Researcher: The target is a phosphorelay intermediate protein from Dikarya: MTTLESLPEDVIDIEVFGQLLEMDEEDEREFSQSLVWNYFEQAESTFASMDTALAEKNLQELSTLGHFLKGSSAAVGVIKVRDSCEAMQHYGKQFDADADSPIDEETALSKLTQRLSSVKEEYREAEKVLRTFFGA

The starting nanobody, numbered sequentially along its chain, is: EVQLVESGGGLVQAGGSLRLSCAASGFTLYGHLVTWYRQAPGKEREWVAAIFGDDLIRYADSVKGRFTISRDNSKNTVYLQMNSLKPEDTAVYYCNVLLLFPYSDDYDYWGQGTQVTVSS

The predicted pose of the binder on its target:
Amino acid sequence: MTTLESLPEDVIDIEVFGQLLEMDEEDEREFSQSLVWNYFEQAESTFASMDTALAEKNLQELSTLGHFLKGSSAAVGVIKVRDSCEAMQHYGKQFDADADSPIDEETALSKLTQRLSSVKEEYREAEKVLRTFFGA
Amino acid sequence: EVQLVESGGGLVQAGGSLRLSCAASGFTLYGHLVTWYRQAPGKEREWVAAIFGDDLIRYADSVKGRFTISRDNSKNTVYLQMNSLKPEDTAVYYCNVLLLFPYSDDYDYWGQGTQVTVSS
């Protein structure tokens, strides 16, 4: 059985994820696994919605979807996706939080396009780690 | 606007019963993890019962067999039926919803809490 401490700490927030594991019954992970699989479904649905919103150049929708997936990722402890979604939330509001500056629509769409590609890769990394943890 | 409103707390004799409610507005509770937590003075907040979906229900060992969590989707409300109450159940009880949307930045949404006091 994979231990909590073996998870990569730069991918999974062990304190947050460990709190979900506390709700499992003795040596079982059914409850925590169901929560994580629900997160996988929500994340994949959200990425599909983000693809659509980006094609439509709908910055407000991208910000809304980023905010949602940021919260979901934080709740499970998926650090990189949480952080990327926060950046995307701000890009959708035409703001670059790292540079602490407003950006125009063309720049926001360019940053969102690039960040959406990279956040999907960060998600796949976390998904692989978590599927290995649960043995599925 | 998202709100969680707890109710049903009060003073009760040991061995008695109370039913707590957590009513949500602004979103649908079904599909989210709803957890009852409690916090006694000077102690860390601890989870008590959780419900996710139709059939994933869990209880902390200290309340198993005495407390029952349920959800009424038509009222968008989660309940905690507390039976055979003991003085050690005295605490402020909080409802928490995970994956809540829209949500205050960086924090899970919590109700204000409802006091349960069990006298011996």

Modeller: All structures and outcomes here are computed predictions, with no lab measurement behind them.

Researcher: What does H32N/F101Y do to the starting design, our baseline?

Modeller: It is predicted to be harmless, with no gain either, so the baseline stays. Position 32 in CDR1 has no steady contact before or after. In CDR3, tyrosine rests on target F68 as phenylalanine does, so its added hydroxyl seems to matter little.

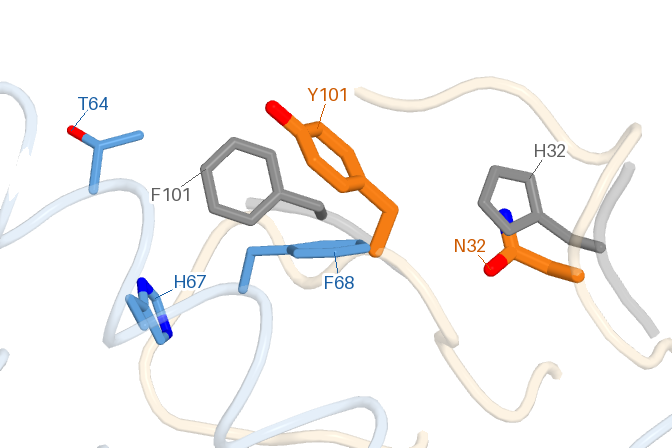
H32N/F101Y near target T64, H67 and F68, with old side chains gray, new ones orange and target residues blue. Here and below, any dashes link polar atoms that lie close in one sampled model; the text follows the consensus of the predictions, so the two can differ.

Researcher: How about R58Y/Y103N?

Modeller: Computed binding goes down sharply, and the mutant has no reliable placement. In the baseline, R58 of CDR2 lies against target E25 and F31 and forms a salt bridge with E30, while Y103 of CDR3 only grazes target H67. Losing a positive charge beside those glutamates is the likelier cause.

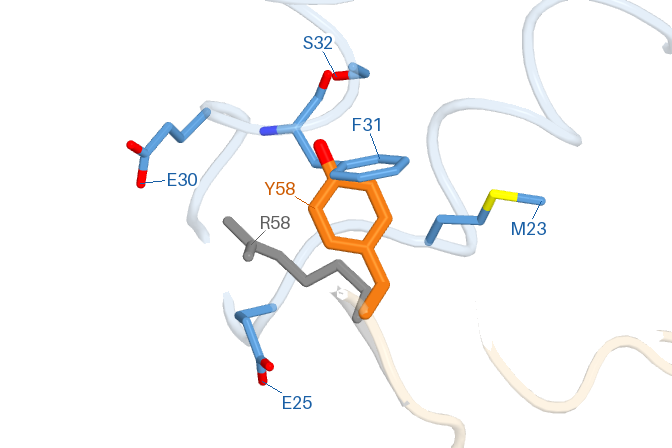
R58Y overlaid on the baseline pose, near target E25, E30 and F31.

Researcher: And L56P/L99I?

Modeller: That ranks lower, with an uncertain pose. Baseline L56 in CDR2 covers target F31, and L99 in CDR3 meets target S72 and A75. Proline restricts the backbone and isoleucine branches close to it, so either could disturb the fit.

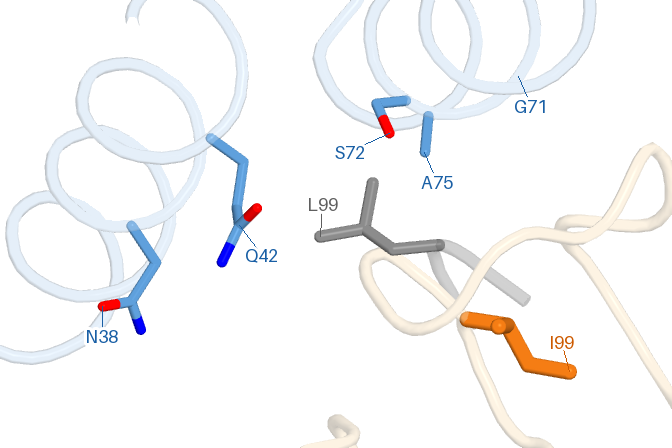
L99I near target S72 and A75.

Researcher: What happens with F52D/L99D?

Modeller: It is expected to hurt badly, and no dependable pose emerges. Baseline F52 in CDR2 sits against target F31, L35 and N38. Both changes replace a hydrophobic contact with a negative charge, probably costly to bury against an already acidic target.

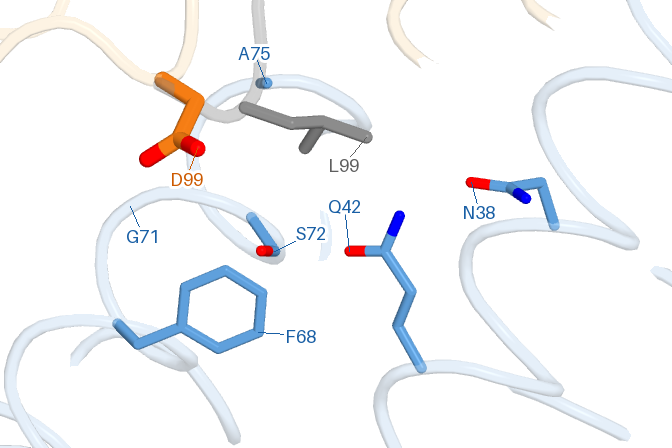
L99D overlaid on the baseline pose, near target S72 and A75.

Researcher: What about H32N/F101E?

Modeller: Computed binding stays about level, and the baseline stands. N32 again has no steady partner. E101 gives up the ring contact with target F68 and just brushes Q42, while binder R58 gains a salt bridge to target E28. An aromatic residue at 101 appears dispensable.

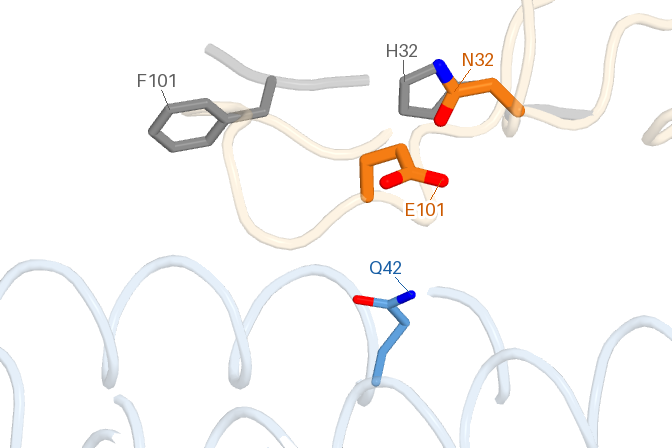
H32N/F101E near target Q42, with the old binder overlaid on the mutant's pose.

Researcher: How does R58M/L99H fare?

Modeller: It is a poorer predicted binder, without a trustworthy pose. Methionine cannot keep the salt bridge to target E30, and histidine puts a polar ring where leucine meets target A75. Either may be responsible.

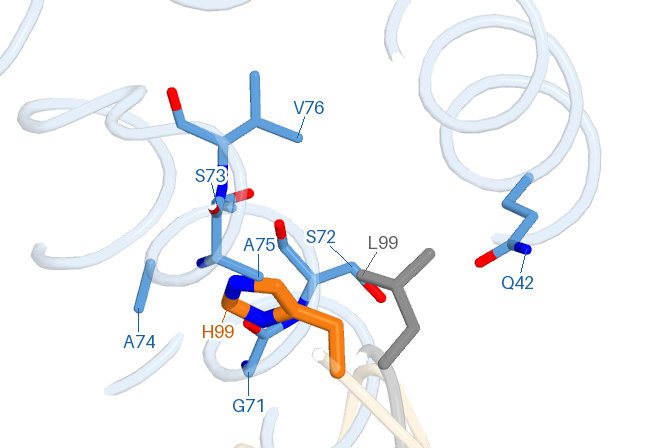
L99H overlaid on the baseline pose, near target S72, A75 and V76.

Researcher: What does D54K/L98R give?

Modeller: It is predicted to be helpful and becomes the baseline. In CDR3, L98 touches only target A75, whereas R98 also lies along L20 and hydrogen-bonds to Q19 and the V16 backbone. Arginine's long stem and polar tip suit that mixed surface. Binder Y107 gains contacts with target V16 and A75, and binder R58 pairs with target E28, though binder L99 leaves target S72. Position 54 in CDR2 has no steady contact either way, but its charge reversal could contribute.

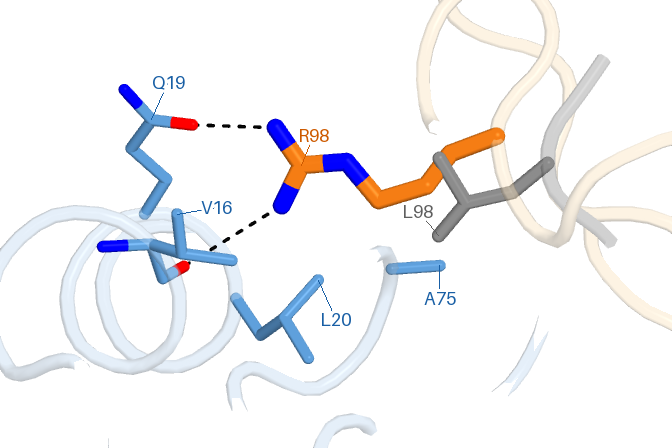
L98R near target V16, Q19, L20 and A75.

Researcher: What is the effect of L56W/Y107L?

Modeller: The mutant ranks much lower and cannot be placed reliably. Tryptophan may be too bulky where L56 meets target F31. In CDR3, leucine may cover less of target V16, A74 and A75 than the ring of Y107 does.

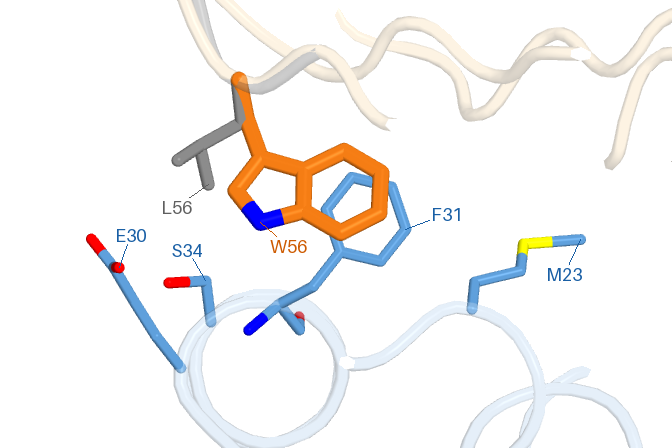
L56W overlaid on the baseline pose, near target F31 and S34.

Researcher: And F52V/S104T?

Modeller: This is expected to hurt. V52 keeps target F31 and L35 but no longer reaches S34 and N38. T104 in CDR3 preserves serine's backbone hydrogen bond to target H67, so the smaller residue at 52 is the stronger suspect. The binder also loses its L33 contact with target L35 and its R58 bridge to target E28, while framework W47 gains a hydrogen bond to the target's E22 backbone.

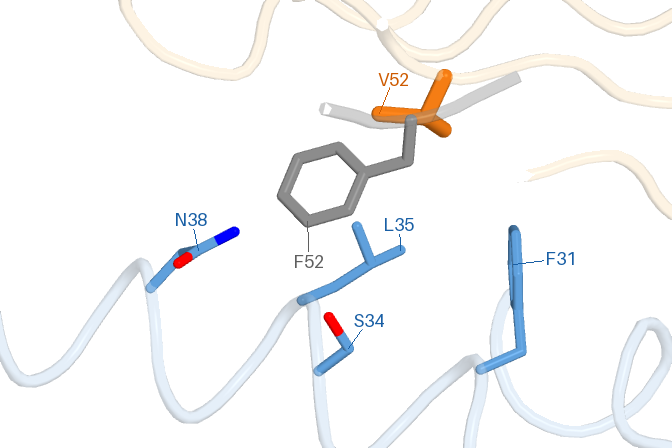
F52V near target F31, S34, L35 and N38.

Researcher: How about G53R/L100G?

Modeller: Computed binding goes up, and this mutant becomes the baseline. L100 in CDR3 only skims target S72 and A75, while G100 forms a backbone hydrogen bond to S72, perhaps because removing the side chain lets the loop settle closer. R53 in CDR2 lightly touches target N38 and E41, where glycine has no steady contact. Binder Y107 also gains a hydrogen bond to target Q19. Either change could account for the gain.

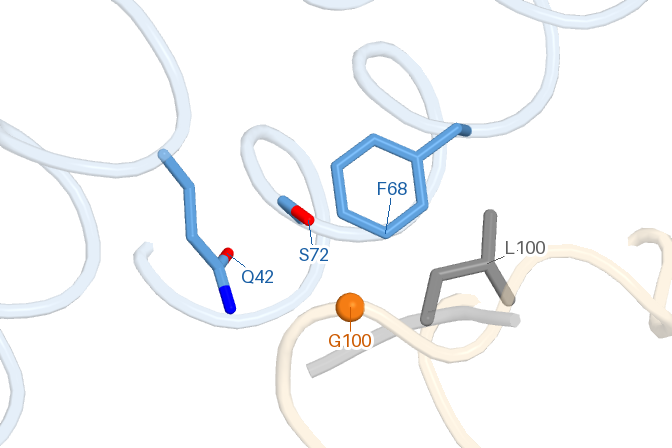
L100G near target Q42, F68 and S72, with the old binder overlaid on the mutant's pose.

Researcher: What does L99M/Y103N do?

Modeller: It is predicted to be harmful. L99 now nestles against target L35 and A75, whereas flexible methionine only brushes those and several neighbours. N103 grazes target H67 much as tyrosine does, but binder P102 loses its backbone hydrogen bond to that histidine. Many light touches seem a poor substitute for a snug fit.

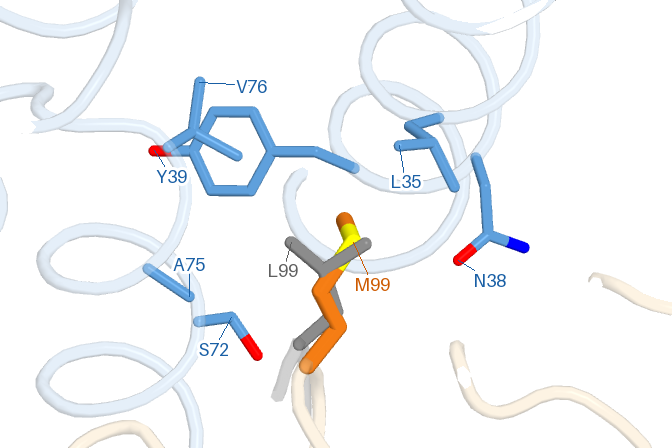
L99M near target L35, Y39, A75 and V76.

Researcher: What happens with T35Y/A50L?

Modeller: Computed binding drops steeply, leaving no credible pose. T35 in CDR1 rests on target M23, and A50 in CDR2 sits just within reach of target M23 and F31. Both replacements are larger, so crowding is a plausible explanation.

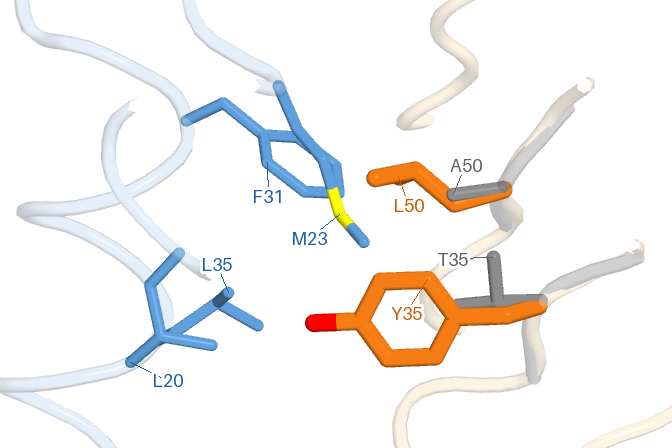
T35Y/A50L overlaid on the baseline pose, near target M23 and F31.

Researcher: How does R58K/L99Y fare?

Modeller: It is a much poorer predicted binder. K58 still touches target F31 and forms a salt bridge with E25, but loses arginine's bridges to E28 and E30. Y99 trades leucine's hydrophobic fit on target L35 and A75 for contact with N38 and Y39 and several hydrogen bonds. Keeping the charge and adding hydrogen bonds apparently cannot replace the original geometry.

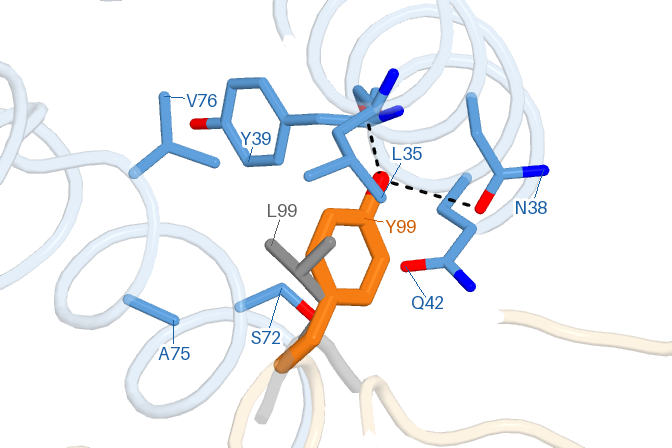
L99Y near target L35, N38, Y39 and A75.

Researcher: And L56F/R98Q?

Modeller: That is expected to hurt greatly, and the pose is unresolved. Glutamine is shorter and neutral, so it may miss the hydrogen bonds R98 makes to target Q19 and the V16 and A75 backbones. Phenylalanine at 56 may also fit less well against target F31.

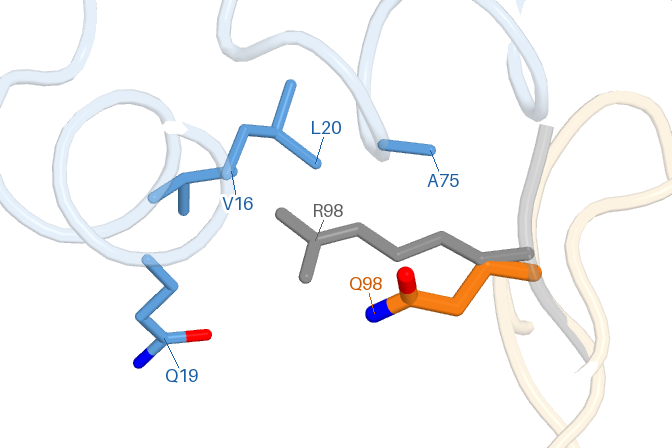
R98Q near target V16, Q19, L20 and A75.

Researcher: What about G100Q/Y107L?

Modeller: It ranks far lower. Q100 hydrogen-bonds to target Q42 and S72 and touches F68, in place of glycine's backbone bond. However, L107 keeps only target A74, losing V16, A75 and the bond to Q19, and binder L99 comes off target L35 and A75. Those losses seem to outweigh the new contacts.

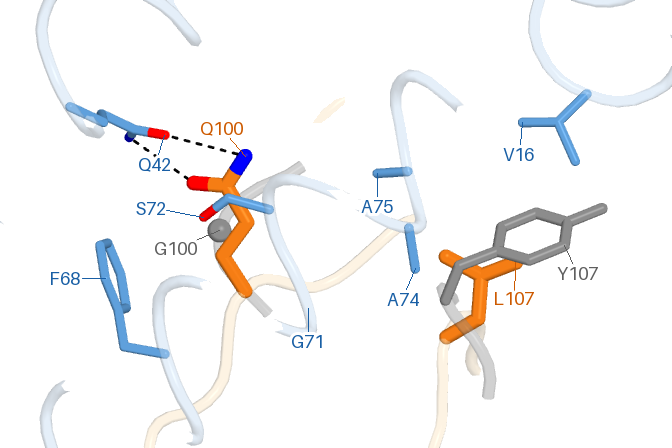
G100Q/Y107L near target V16, Q42, S72 and A74.

Researcher: What does R98L/Y103L give?

Modeller: Computed binding goes down a long way. Leucine at 98 retains only target A75, giving up L20 and all of arginine's hydrogen bonds, and L103 loses the faint touch on target H67. Binder P102 and Y107 also lose their bonds to target H67 and Q19, respectively. This supports a role for R98, though the paired change prevents a clean attribution.

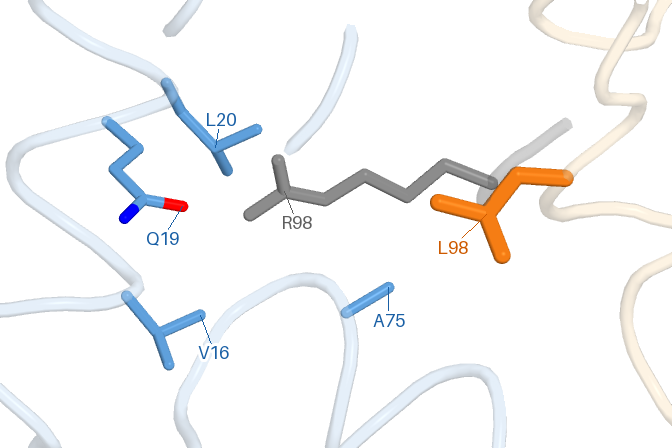
R98L near target V16, Q19, L20 and A75.

Researcher: Which design comes out best overall?

Modeller: The one carrying G53R/D54K/L98R/L100G ranks far higher than the start, with a moderately confident predicted interface. Its sequence is: EVQLVESGGGLVQAGGSLRLSCAASGFTLYGHLVTWYRQAPGKEREWVAAIFRKDLIRYADSVKGRFTISRDNSKNTVYLQMNSLKPEDTAVYYCNVRLGFPYSDDYDYWGQGTQVTVSS

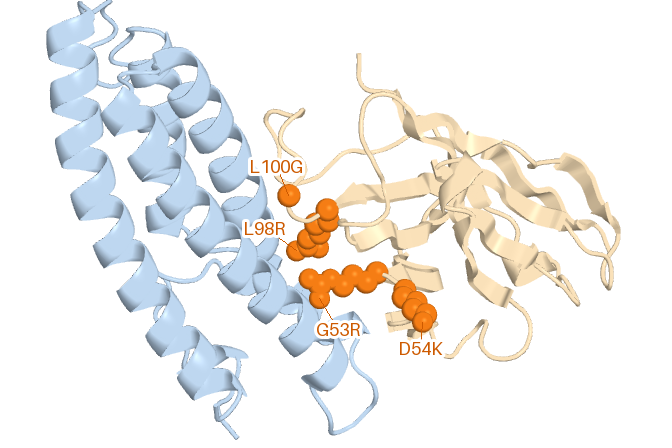
The whole final complex, with the target pale blue, the binder pale orange and side chains that differ from the start as orange spheres.

Researcher: What does this target want from a binder?

Modeller: The predictions favor hydrophobic cover for target M23, F31 and L35, supplied by binder L33, T35, W47, F52 and L56, with small residues kept at 35 and 50. The target's acidic E25, E28 and E30 suit binder R58, supported by framework K64.

In CDR3, they favor arginine at 98 and tyrosine at 107 for the target surface around V16, Q19 and A75, and leucine at 99 against target L35 and A75. Binder G100 and P102 offer backbone hydrogen bonds to target S72 and H67. Binder positions 32 and 101 look tolerant in the starting design.

They disfavor burying acidic residues, adding bulk near target M23 and F31, shrinking binder F52 or Y107, and replacing binder R58, R98 or L99. Because every mutant pairs two changes, each single-position preference remains an inference.